The binder covers a largely helical surface on an integration host factor-like helix-two turn-helix domain-containing protein from Micrococcaceae. Much of this surface is an acidic helix and the loop after it, with a mostly polar helical stretch alongside. The binder is an antibody Fv, and each chain is numbered sequentially rather than by an antibody convention.

Target sequence: MALKELTSEEREAARSKALQARTARADLKESFRAGKTTLQSVFETADVDDAIGRMRTVDLLQTLQGVGEVRAAKIMETCGISPNRRLRGLGRRQREALIAYIGR

Starting design: VH: EVQLVQSGAEVKKPGESLKISCKGSGYTVTNYNVAWVRQMPGKGLEWMGMINMGNSDIRYSPSFQGQVTISADKSITTAYLQWSSLKASDTAMYYCARTTPLHPHSLFYWGQGTLVTVSS VL: DIVMTQTPLSSPVTLGQPASISCRSSQSLLNSKGYNQLSWLQQRPGQPPRLLIYKAINRVSGVPDRFSGSGAGTDFTLKISRVEAEDVGVYYCMQGLQDPWTFGGGTKVEIK

Predicted complex (target, then binder):
């Protein structure tokens, strides 16, 4: 059974959506690094925006000054967050713990 | 989870004042807008204006400027819509709705609505 | 004010068949960052509006994938690939590019 071939319009739509998702994640990382956006804002947006919601928690934390992969993993461990957890997958207690730990 | 809970339905006479409320819960962020949207019976949706819950900036549709007052009490995460003197033509469903901090141009959360009936 | 024109006014559809709703704005909804500030809302009978699509093409998390948005600039389309009984209601486009924010007149989707 051959896979259904996408129309030209469907391919362009998929490309545009992928580009917007990449741009949204890059913009978020820059804003978070710069202190222009809080963790509370990130979590609320993650609940409605799949591009943000599917980001790994460890990747967001590594945008912070002085936080590399090892320190990000330790922060997550302290907050009870598994290493591969994505932002939307964080429960209320985990979100509150991370907000309290990071302070921003 | 984010929720917007509006005050209950109102039955009023022309000339009376009214203040209806929209209380947010399930979040602690403040940099978002709460909009008020009117739906007259059997009609579509109309943006009345909105307030930024962080800095208290208020914007009105020209059609509603001077006709209503939008305000907030940020300590209880509550936005208000207020008339000093109701008219029969104010009979409508009134919704509050809000943006998210990172998507300030779309209304992601909606209250259940407050039916306001103004009749003699 | 940006005028939002929806067509059709009514869209009776057989269950399981597609529906397509058009929205045209009187001026471009593209902002300086390249986003079209166009939303699609659903209002089921007796319920408040619900956001389905934001920035023209982005489905809100939890919205079924049978809903899709397309278009740019001044011409936008909401498609429902296979209409279900729960999709009955009125659909509105809305622009959030400039004040006052404005809505289309609505399109009633109903089962025939």
């Amino acid at each position: 059974m051959a896979l259904k071939e996408l129309t030209s319009e469907e391919r362009e739509a998929a490309r545009s959506k992928a580009l917007q998702a990449r741009t949204a994640r890059a913009d978020l990382k820059e804003s978070f690094r710069a202190g222009k956006t809080t963790l509370q804002s990130v979590f609320e947006t993650a609940d409605v925006d799949d591009a943000i919601g599917r980001m790994r928690t460890v990747d967001l934390l590594q945008t912070l000054q002085g936080v590399g992969e090892v320190r990000a993993a330790k922060i997550m461990e302290t907050c009870g967050i598994s290493p591969n957890r994505r932002l939307r997958g964080l429960g209320r207690r985990q979100r509150e713990a991370l907000i309290a730990y990071i302070g921003r | 989870e984010v929720q917007l809970v509006q005050s209950g339905a109102e039955v009023k006479k022309p000339g009376e004042s009214l203040k209806i409320s929209c209380k947010g819960s399930g979040y602690t962020v403040t940099n978002y807008n709460v909009a008020w949207v009117r739906q007259m019976p059997g009609k579509g949706l109309e943006w009345m204006g909105m307030i930024n819950m962080g800095n208290s900036d208020i914007r009105y549709s020209p059609s509603f400027q001077g006709q209503v007052t939008i305000s907030a009490d940020k300590s209880i995460t509550t936005a208000y819509l207020q008339w000093s003197s109701l008219k029969a033509s104010d009979t409508a469903m009134y919704y509050c709705a809000r943006t998210t901090p990172l998507h300030p141009h779309s209304l992601f959360y909606w209250g259940q609505g407050t039916l306001v009936t103004v009749s003699s | 004010d940006i005028v939002m024109t929806q067509t059709p006014l009514s869209s009776p559809v057989t269950l399981g068949q597609p529906a397509s709703i058009s929205c045209r704005s009187s001026q471009s909804l593209l902002n300086s960052k390249g986003y079209n500030q166009l939303s699609w809302l659903q209002q089921r009978p007796g319920q408040p509006p619900r956001l389905l699509i934001y920035k023209a093409i982005n489905r809100v998390s939890g919205v079924p994938d049978r809903f899709s948005g397309s278009g740019a600039g001044t011409d936008f389309t909401l498609k429902i690939s296979r209409v279900e009984a729960e999709d009955v209601g009125v659909y509105y486009c809305m622009q959030g590019l400039q004040d006052p924010w404005t809505f289309g007149g609505g399109t009633k989707v109903e089962i025939k």

Every structure and every effect on binding described here comes from a computer prediction, and none has been measured. Each candidate applies one or more swaps to the reference, meaning the best design so far, and is compared with it.

The first candidate makes the heavy-chain swap H103Y in CDR-H3, where the histidine lies against target D49 and hydrogen-bonds to it. Its affinity is estimated to be higher than that of the starting design, and it becomes the reference. The tyrosine keeps both interactions and also reaches target T45, while heavy-chain L102 gains contact with target L28. The larger ring probably covers more surface while still offering the carboxylate a hydrogen-bond donor.

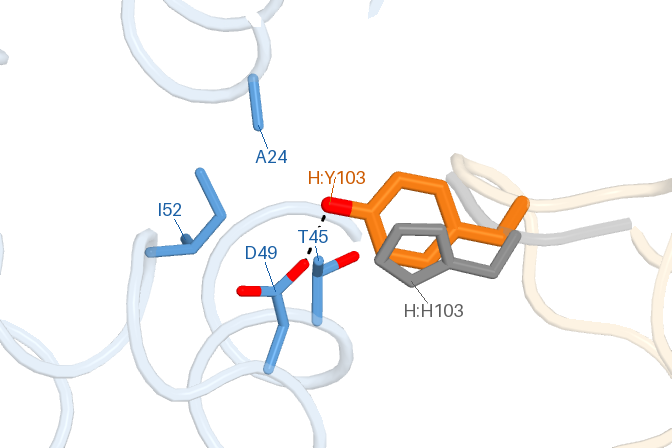
Heavy-chain H103Y beside target T45 and D49, with the old side chain in gray, the new one in orange and target residues in blue. Throughout, dashed lines are the polar contacts of just the one model drawn; the discussion ignores those that don't recur across predictions.

Next door, heavy-chain L102Y replaces a leucine that touches target L28, T37 and T45. The swap is predicted to reduce binding, so the reference stays. The tyrosine meets target L28 and bonds to its backbone but gives up both threonines, and light-chain Y54 no longer rests against target D49. In this setting, the new bond seems not to repay the lost packing.

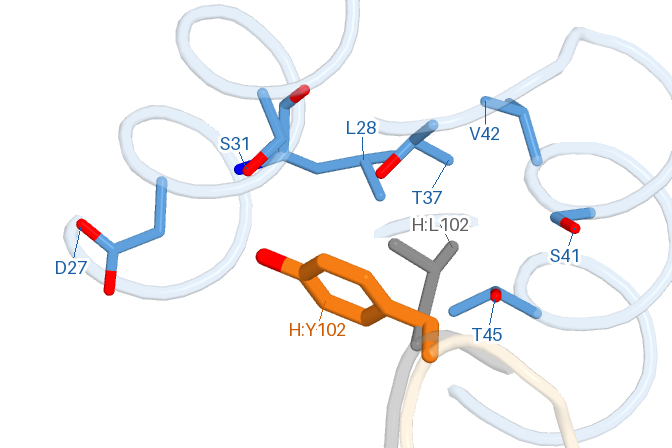
Heavy-chain L102Y among target L28, T37 and T45.

Heavy-chain R98N changes the CDR-H3 arginine that forms a salt bridge with target E44. Compared with the reference, this candidate shows a large loss of predicted affinity. The asparagine has no steady target contact, and although heavy-chain Y32 picks up a hydrogen bond to target E44, a neutral donor appears to be a poor substitute for the long, charged arginine.

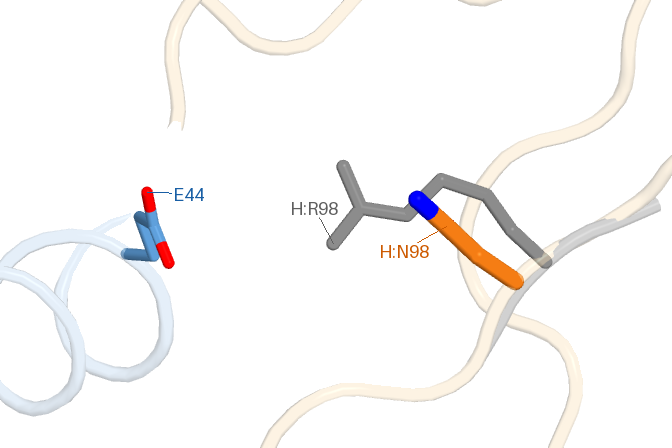
Heavy-chain R98N with target E44.

Heavy-chain V29T, Y103D and F108Y come together with light-chain S32D. In the reference, the valine touches target Q40 and S41, the tyrosine T45 and D49, and the phenylalanine V48; the serine has no stable partner. Affinity is estimated to be far lower. Heavy-chain T29 bonds to target S41 and heavy-chain Y108 stays on target V48, but neither aspartate engages. Replacing a ring with a negative charge near target D49 is a plausible cause, though no swap is isolated.

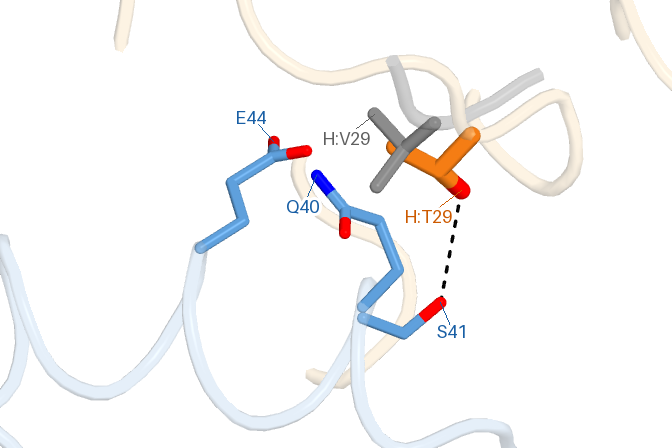
Heavy-chain V29T near target Q40, S41 and E44.

Another candidate combines heavy-chain R98N, at the salt bridge to target E44, with light-chain I57N, N58I and S61I in CDR-L2. The isoleucine touches target K17 and Q20, the asparagine bonds to Q20, and the serine bonds to V48, D50 and R88. The predicted effect is to reduce binding sharply. Light-chain N57 takes over bonding to target Q20, while light-chain I61 keeps the backbone bond to target V48 but only leans on D50 and R88. The salt bridge is gone again, which could account for the drop and leaves the other swaps hard to judge.

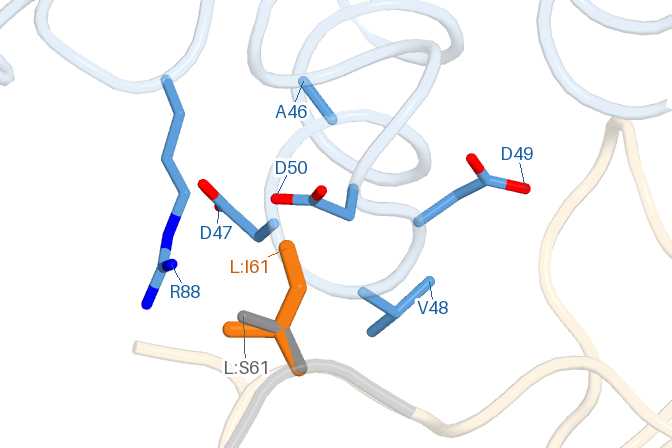
Light-chain S61I beside target V48, D49, D50 and R88.

Heavy-chain T28H alters a CDR-H1 threonine that only grazes target Q40. Against the reference, the candidate shows essentially no change in modelled affinity and is not kept. The histidine is just as peripheral, which suggests that this position contributes little.

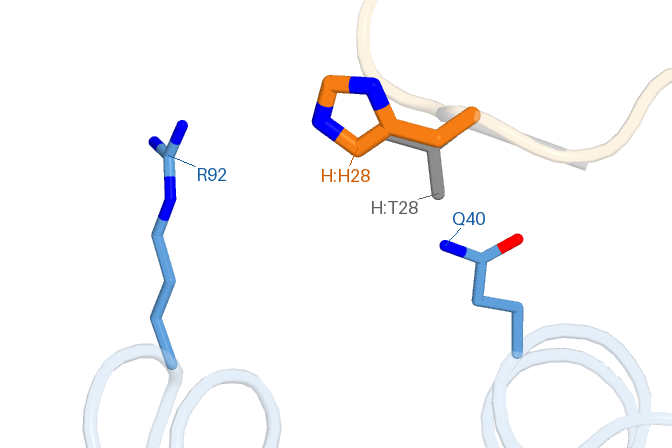
Heavy-chain T28H with target Q40 and R92.

Heavy-chain T28S, I58T, P101D and Y103Q are tried as a set. The threonine brushes target Q40, the isoleucine has no steady contact, the proline rests on target S41, and the tyrosine covers T45 and D49. Estimated affinity is lower than that of the reference. The aspartate bonds to target S41 and, through its backbone, to E44. The glutamine still bonds to target D49 but lacks the ring's packing, a loss that may outweigh the new polar contacts.

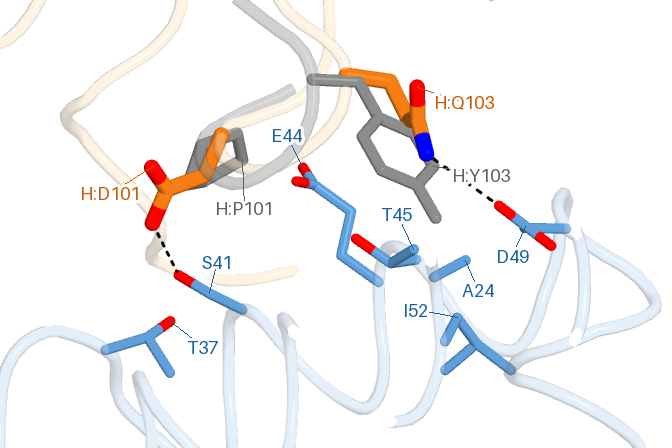
Heavy-chain Y103Q and P101D along target S41, E44, T45 and D49.

Heavy-chain P101A is paired with light-chain I57L, replacing the proline on target S41 and the isoleucine on target K17 and Q20. The pair is predicted to improve binding, and both swaps enter the reference. The alanine backbone bonds to target E44, heavy-chain T100 settles against the same glutamate, and the new leucine shifts to target S16. Proline has no backbone NH to donate, so freeing that group is an attractive explanation, but the light-chain swap may share the credit.

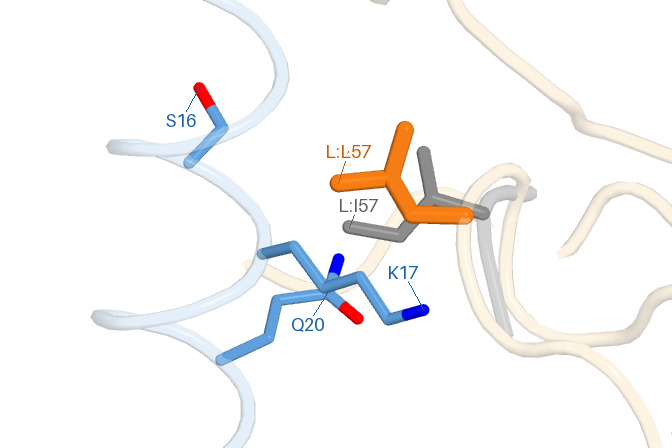
Light-chain I57L beside target S16, K17 and Q20.

Light-chain N36D, Y54W, L57I and S61T follow. The asparagine has no regular partner, the tyrosine bonds to target D49, the leucine touches S16, and the serine engages V48, D50 and R88. This candidate shows about the same computed affinity as the reference, which stays. The tryptophan contacts target D49 without a hydrogen bond, the isoleucine spans S16, K17 and Q20, and the threonine bonds along the target backbone from V48 to D50. The swaps may each be mild, or their effects may cancel.

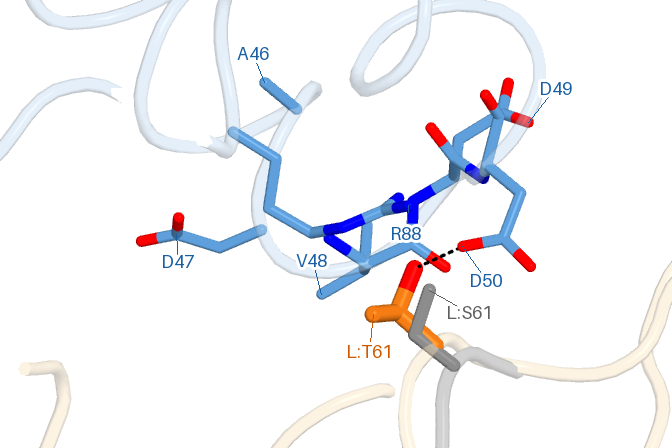
Light-chain S61T with target V48, D49, D50 and R88.

Heavy-chain T100V and Y103H are combined with light-chain Q37Y and W101F. The threonine lies against target E44 and the tyrosine against T45 and D49, while neither light-chain residue steadily touches the target. Affinity is estimated to fall below that of the reference. The valine adds contact with target V48, but the histidine holds only D49 and loses T45. This reverses the first candidate's swap, making it the likeliest cause.

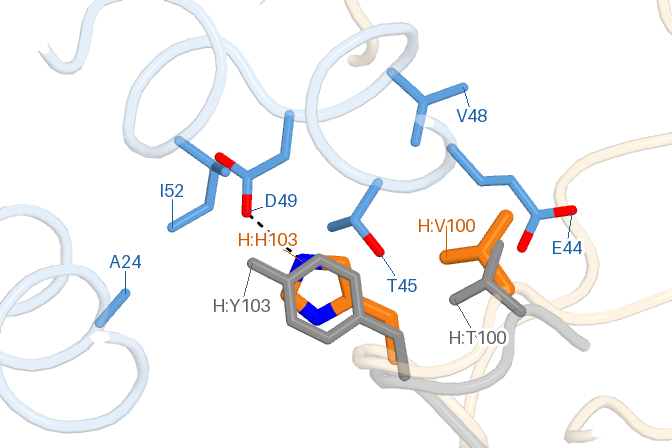
Heavy-chain Y103H and T100V near target E44, T45, V48 and D49.

Heavy-chain T100N changes only the threonine that rests on target E44. It does essentially nothing to predicted binding and is not carried forward. The asparagine touches and bonds to target T45 instead, while heavy-chain Y109 comes against target E44, apparently an even trade.

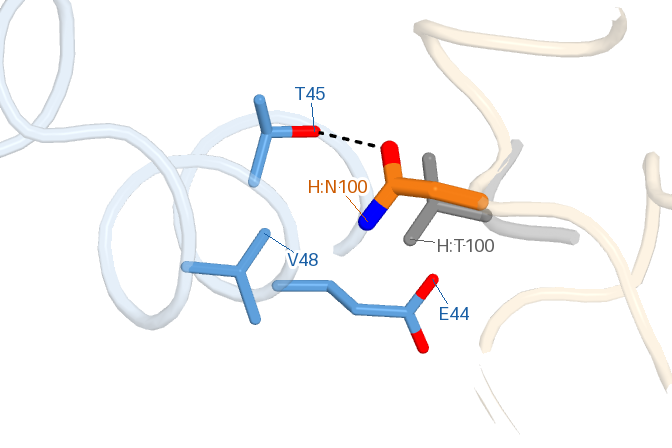
Heavy-chain T100N beside target E44, T45 and V48.

Heavy-chain A101Y replaces the alanine whose backbone bonds to target E44. Relative to the reference, the candidate shows a large loss of expected affinity. The tyrosine reaches target T37 and the backbone of K36, and the bond to E44 disappears. Accommodating the ring may pull the loop out of its bonding position.

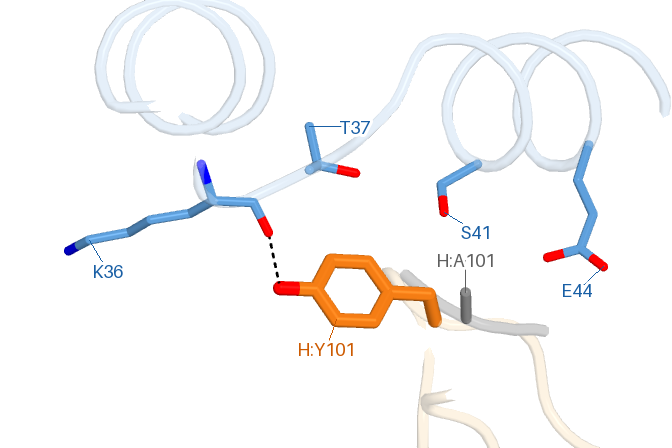
Heavy-chain A101Y with target K36, T37 and E44.

Heavy-chain R98H, T100S, Y103R and F108V all fall in CDR-H3. The arginine and threonine meet target E44, the tyrosine T45 and D49, and the phenylalanine V48. Estimated affinity is far below that of the reference. The binder cannot be placed reliably on the target, so there are no new contacts to interpret. Earlier candidates suggest that removing the arginine and the tyrosine together is costly.

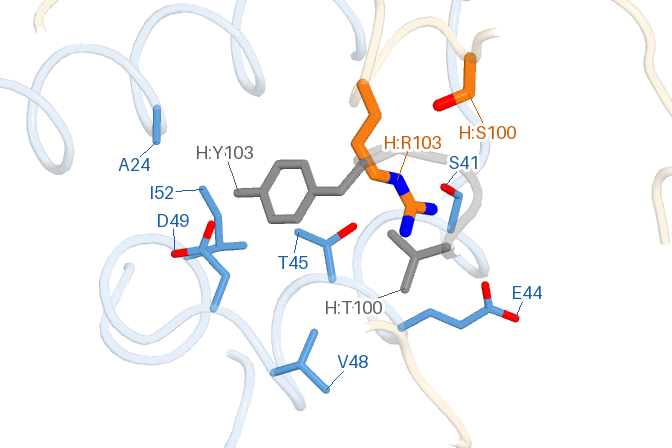
Heavy-chain Y103R and T100S with target E44, T45, V48 and D49.

Heavy-chain I58T, L102Y and P104K arrive with light-chain Y54G. The isoleucine and proline have no lasting target contact, the leucine now touches target S41, and the light-chain tyrosine lies against target D49 and bonds to it. The combination is predicted to improve binding and becomes the reference. Heavy-chain Y102 bonds to the backbone of target L28 and contacts both L28 and T45, while the other new residues make no steady contact. Heavy-chain T100 gains target V48, and light-chain S61 adds bonds to the backbone of target D49 and D50.

Since heavy-chain L102Y alone is unfavorable in an earlier reference, context seems to matter. The glycine may make room for the interface to settle, or heavy-chain A101 may present the ring differently, but no single swap can be credited.

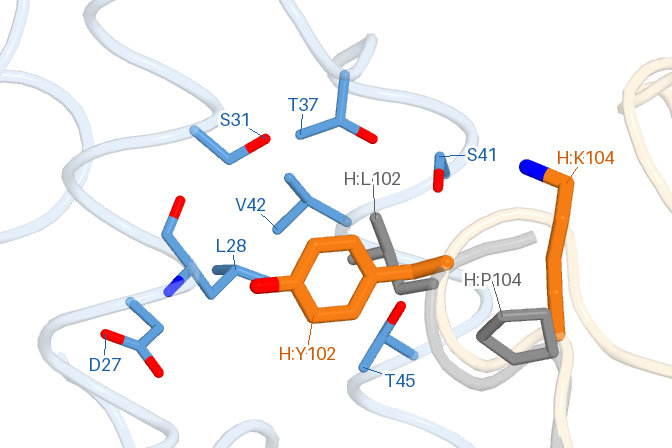
Heavy-chain L102Y and P104K with target L28, S41 and T45.

Heavy-chain T100Y and light-chain V60Y replace a threonine that touches target E44 and V48 and a valine that only skims V48. The candidate shows a steep loss of predicted affinity against the new reference. No dependable binding geometry emerges, so contacts cannot explain the result. Crowding by the added rings near target V48 is one possibility.

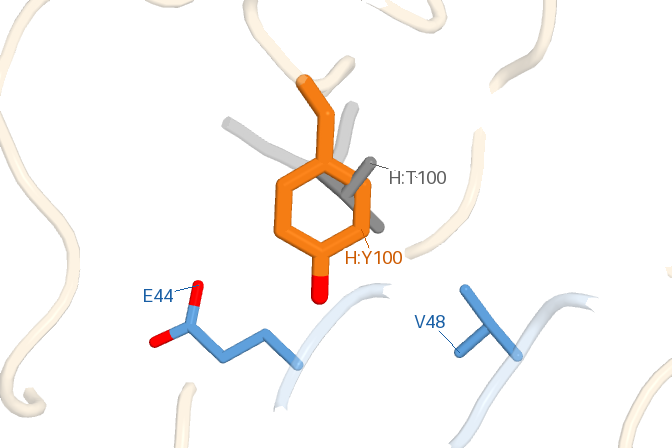
Heavy-chain T100Y with target E44 and V48.

Heavy-chain Y103N and light-chain Y35W each replace a tyrosine. The former covers target T45 and D49, while the latter, in CDR-L1, touches target Q20 and bonds to D27. Affinity is estimated to be much lower than that of the reference. The tryptophan spreads over target Q20, T23 and A24 but makes no bond to D27, and the asparagine has no steady contact. The missing heavy-chain ring probably matters, though the tryptophan may contribute to the loss.

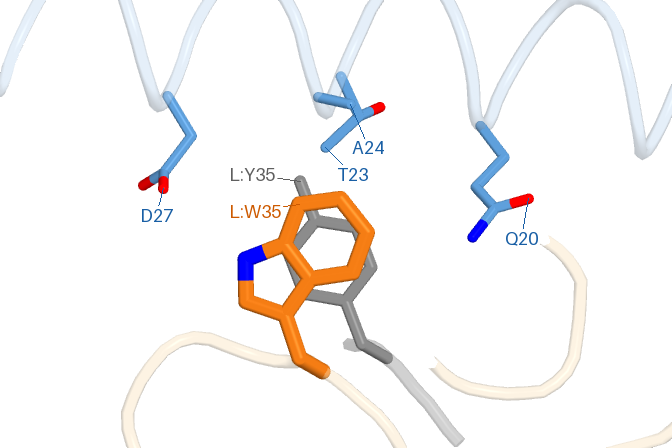
Light-chain Y35W beside target Q20, T23, A24 and D27.

Heavy-chain T28V and Y103A are joined by light-chain Y35F and N58D. The tyrosines again start on target T45 and D49 and on Q20 and D27, respectively; the threonine brushes Q40, and the asparagine Q20 and D49. The predicted effect is to reduce binding greatly, and the reference stands. The alanine loses contact, the phenylalanine cannot bond to target D27, and the aspartate sits near the like charges of target D49 and D50. Light-chain S61 also loses bonds to the target backbone. New salt bridges from light-chain K33 and K55 to target D27 and D49 apparently cannot offset these costs.

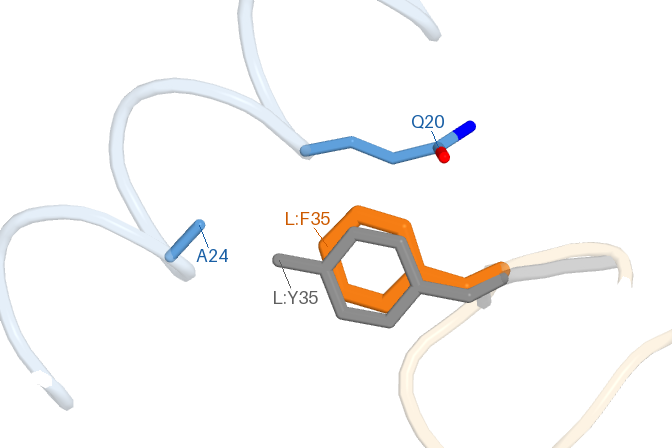
Light-chain Y35F near target Q20 and A24, with the old binder laid onto the new pose.

The best design overall carries heavy-chain I58T, P101A, L102Y, H103Y and P104K with light-chain Y54G and I57L. It is predicted to bind far better than the starting design, and its interface is modelled with confidence.

Final design: VH: EVQLVQSGAEVKKPGESLKISCKGSGYTVTNYNVAWVRQMPGKGLEWMGMINMGNSDTRYSPSFQGQVTISADKSITTAYLQWSSLKASDTAMYYCARTTAYYKHSLFYWGQGTLVTVSS VL: DIVMTQTPLSSPVTLGQPASISCRSSQSLLNSKGYNQLSWLQQRPGQPPRLLIGKALNRVSGVPDRFSGSGAGTDFTLKISRVEAEDVGVYYCMQGLQDPWTFGGGTKVEIK

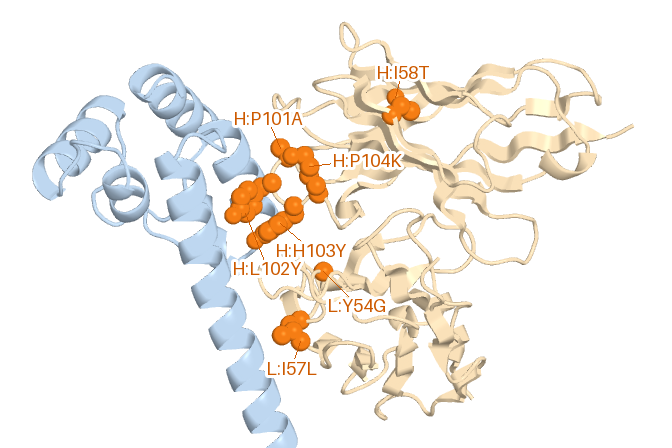
The whole final complex, with the target in pale blue, the binder in pale orange and side chains that differ from the start as orange spheres.

The predictions favor a CDR-H3 fitted closely to the target's acidic stretch from E44 to D49. The firmest evidence, from single swaps, supports heavy-chain R98 as a long, positive partner for target E44, and heavy-chain Y103 as a ring that covers target T45 while bonding to D49. Heavy-chain position 101 does best with a small residue whose backbone can bond to target E44. Heavy-chain Y102 extends the interface to target L28, but is favored only in company with the other retained swaps. Heavy-chain position 100 accepts threonine or asparagine, and heavy-chain F108 provides a nonpolar face for target V48.

Light-chain preferences are less certain, because those swaps never come alone. The favored arrangement has a small hydroxyl side chain at light-chain position 61 for target V48 to D50, an aliphatic one at light-chain position 57 for target S16 and Q20, and light-chain Y35 bonding to target D27.

The predictions argue against shortening heavy-chain R98, replacing heavy-chain Y103 or putting a bulky ring at heavy-chain position 101. More tentatively, they disfavor added bulk around target V48 and acidic side chains facing target D49 and D50. Extra contacts elsewhere are not expected to make up for a weaker CDR-H3 hold on target E44, T45 and D49.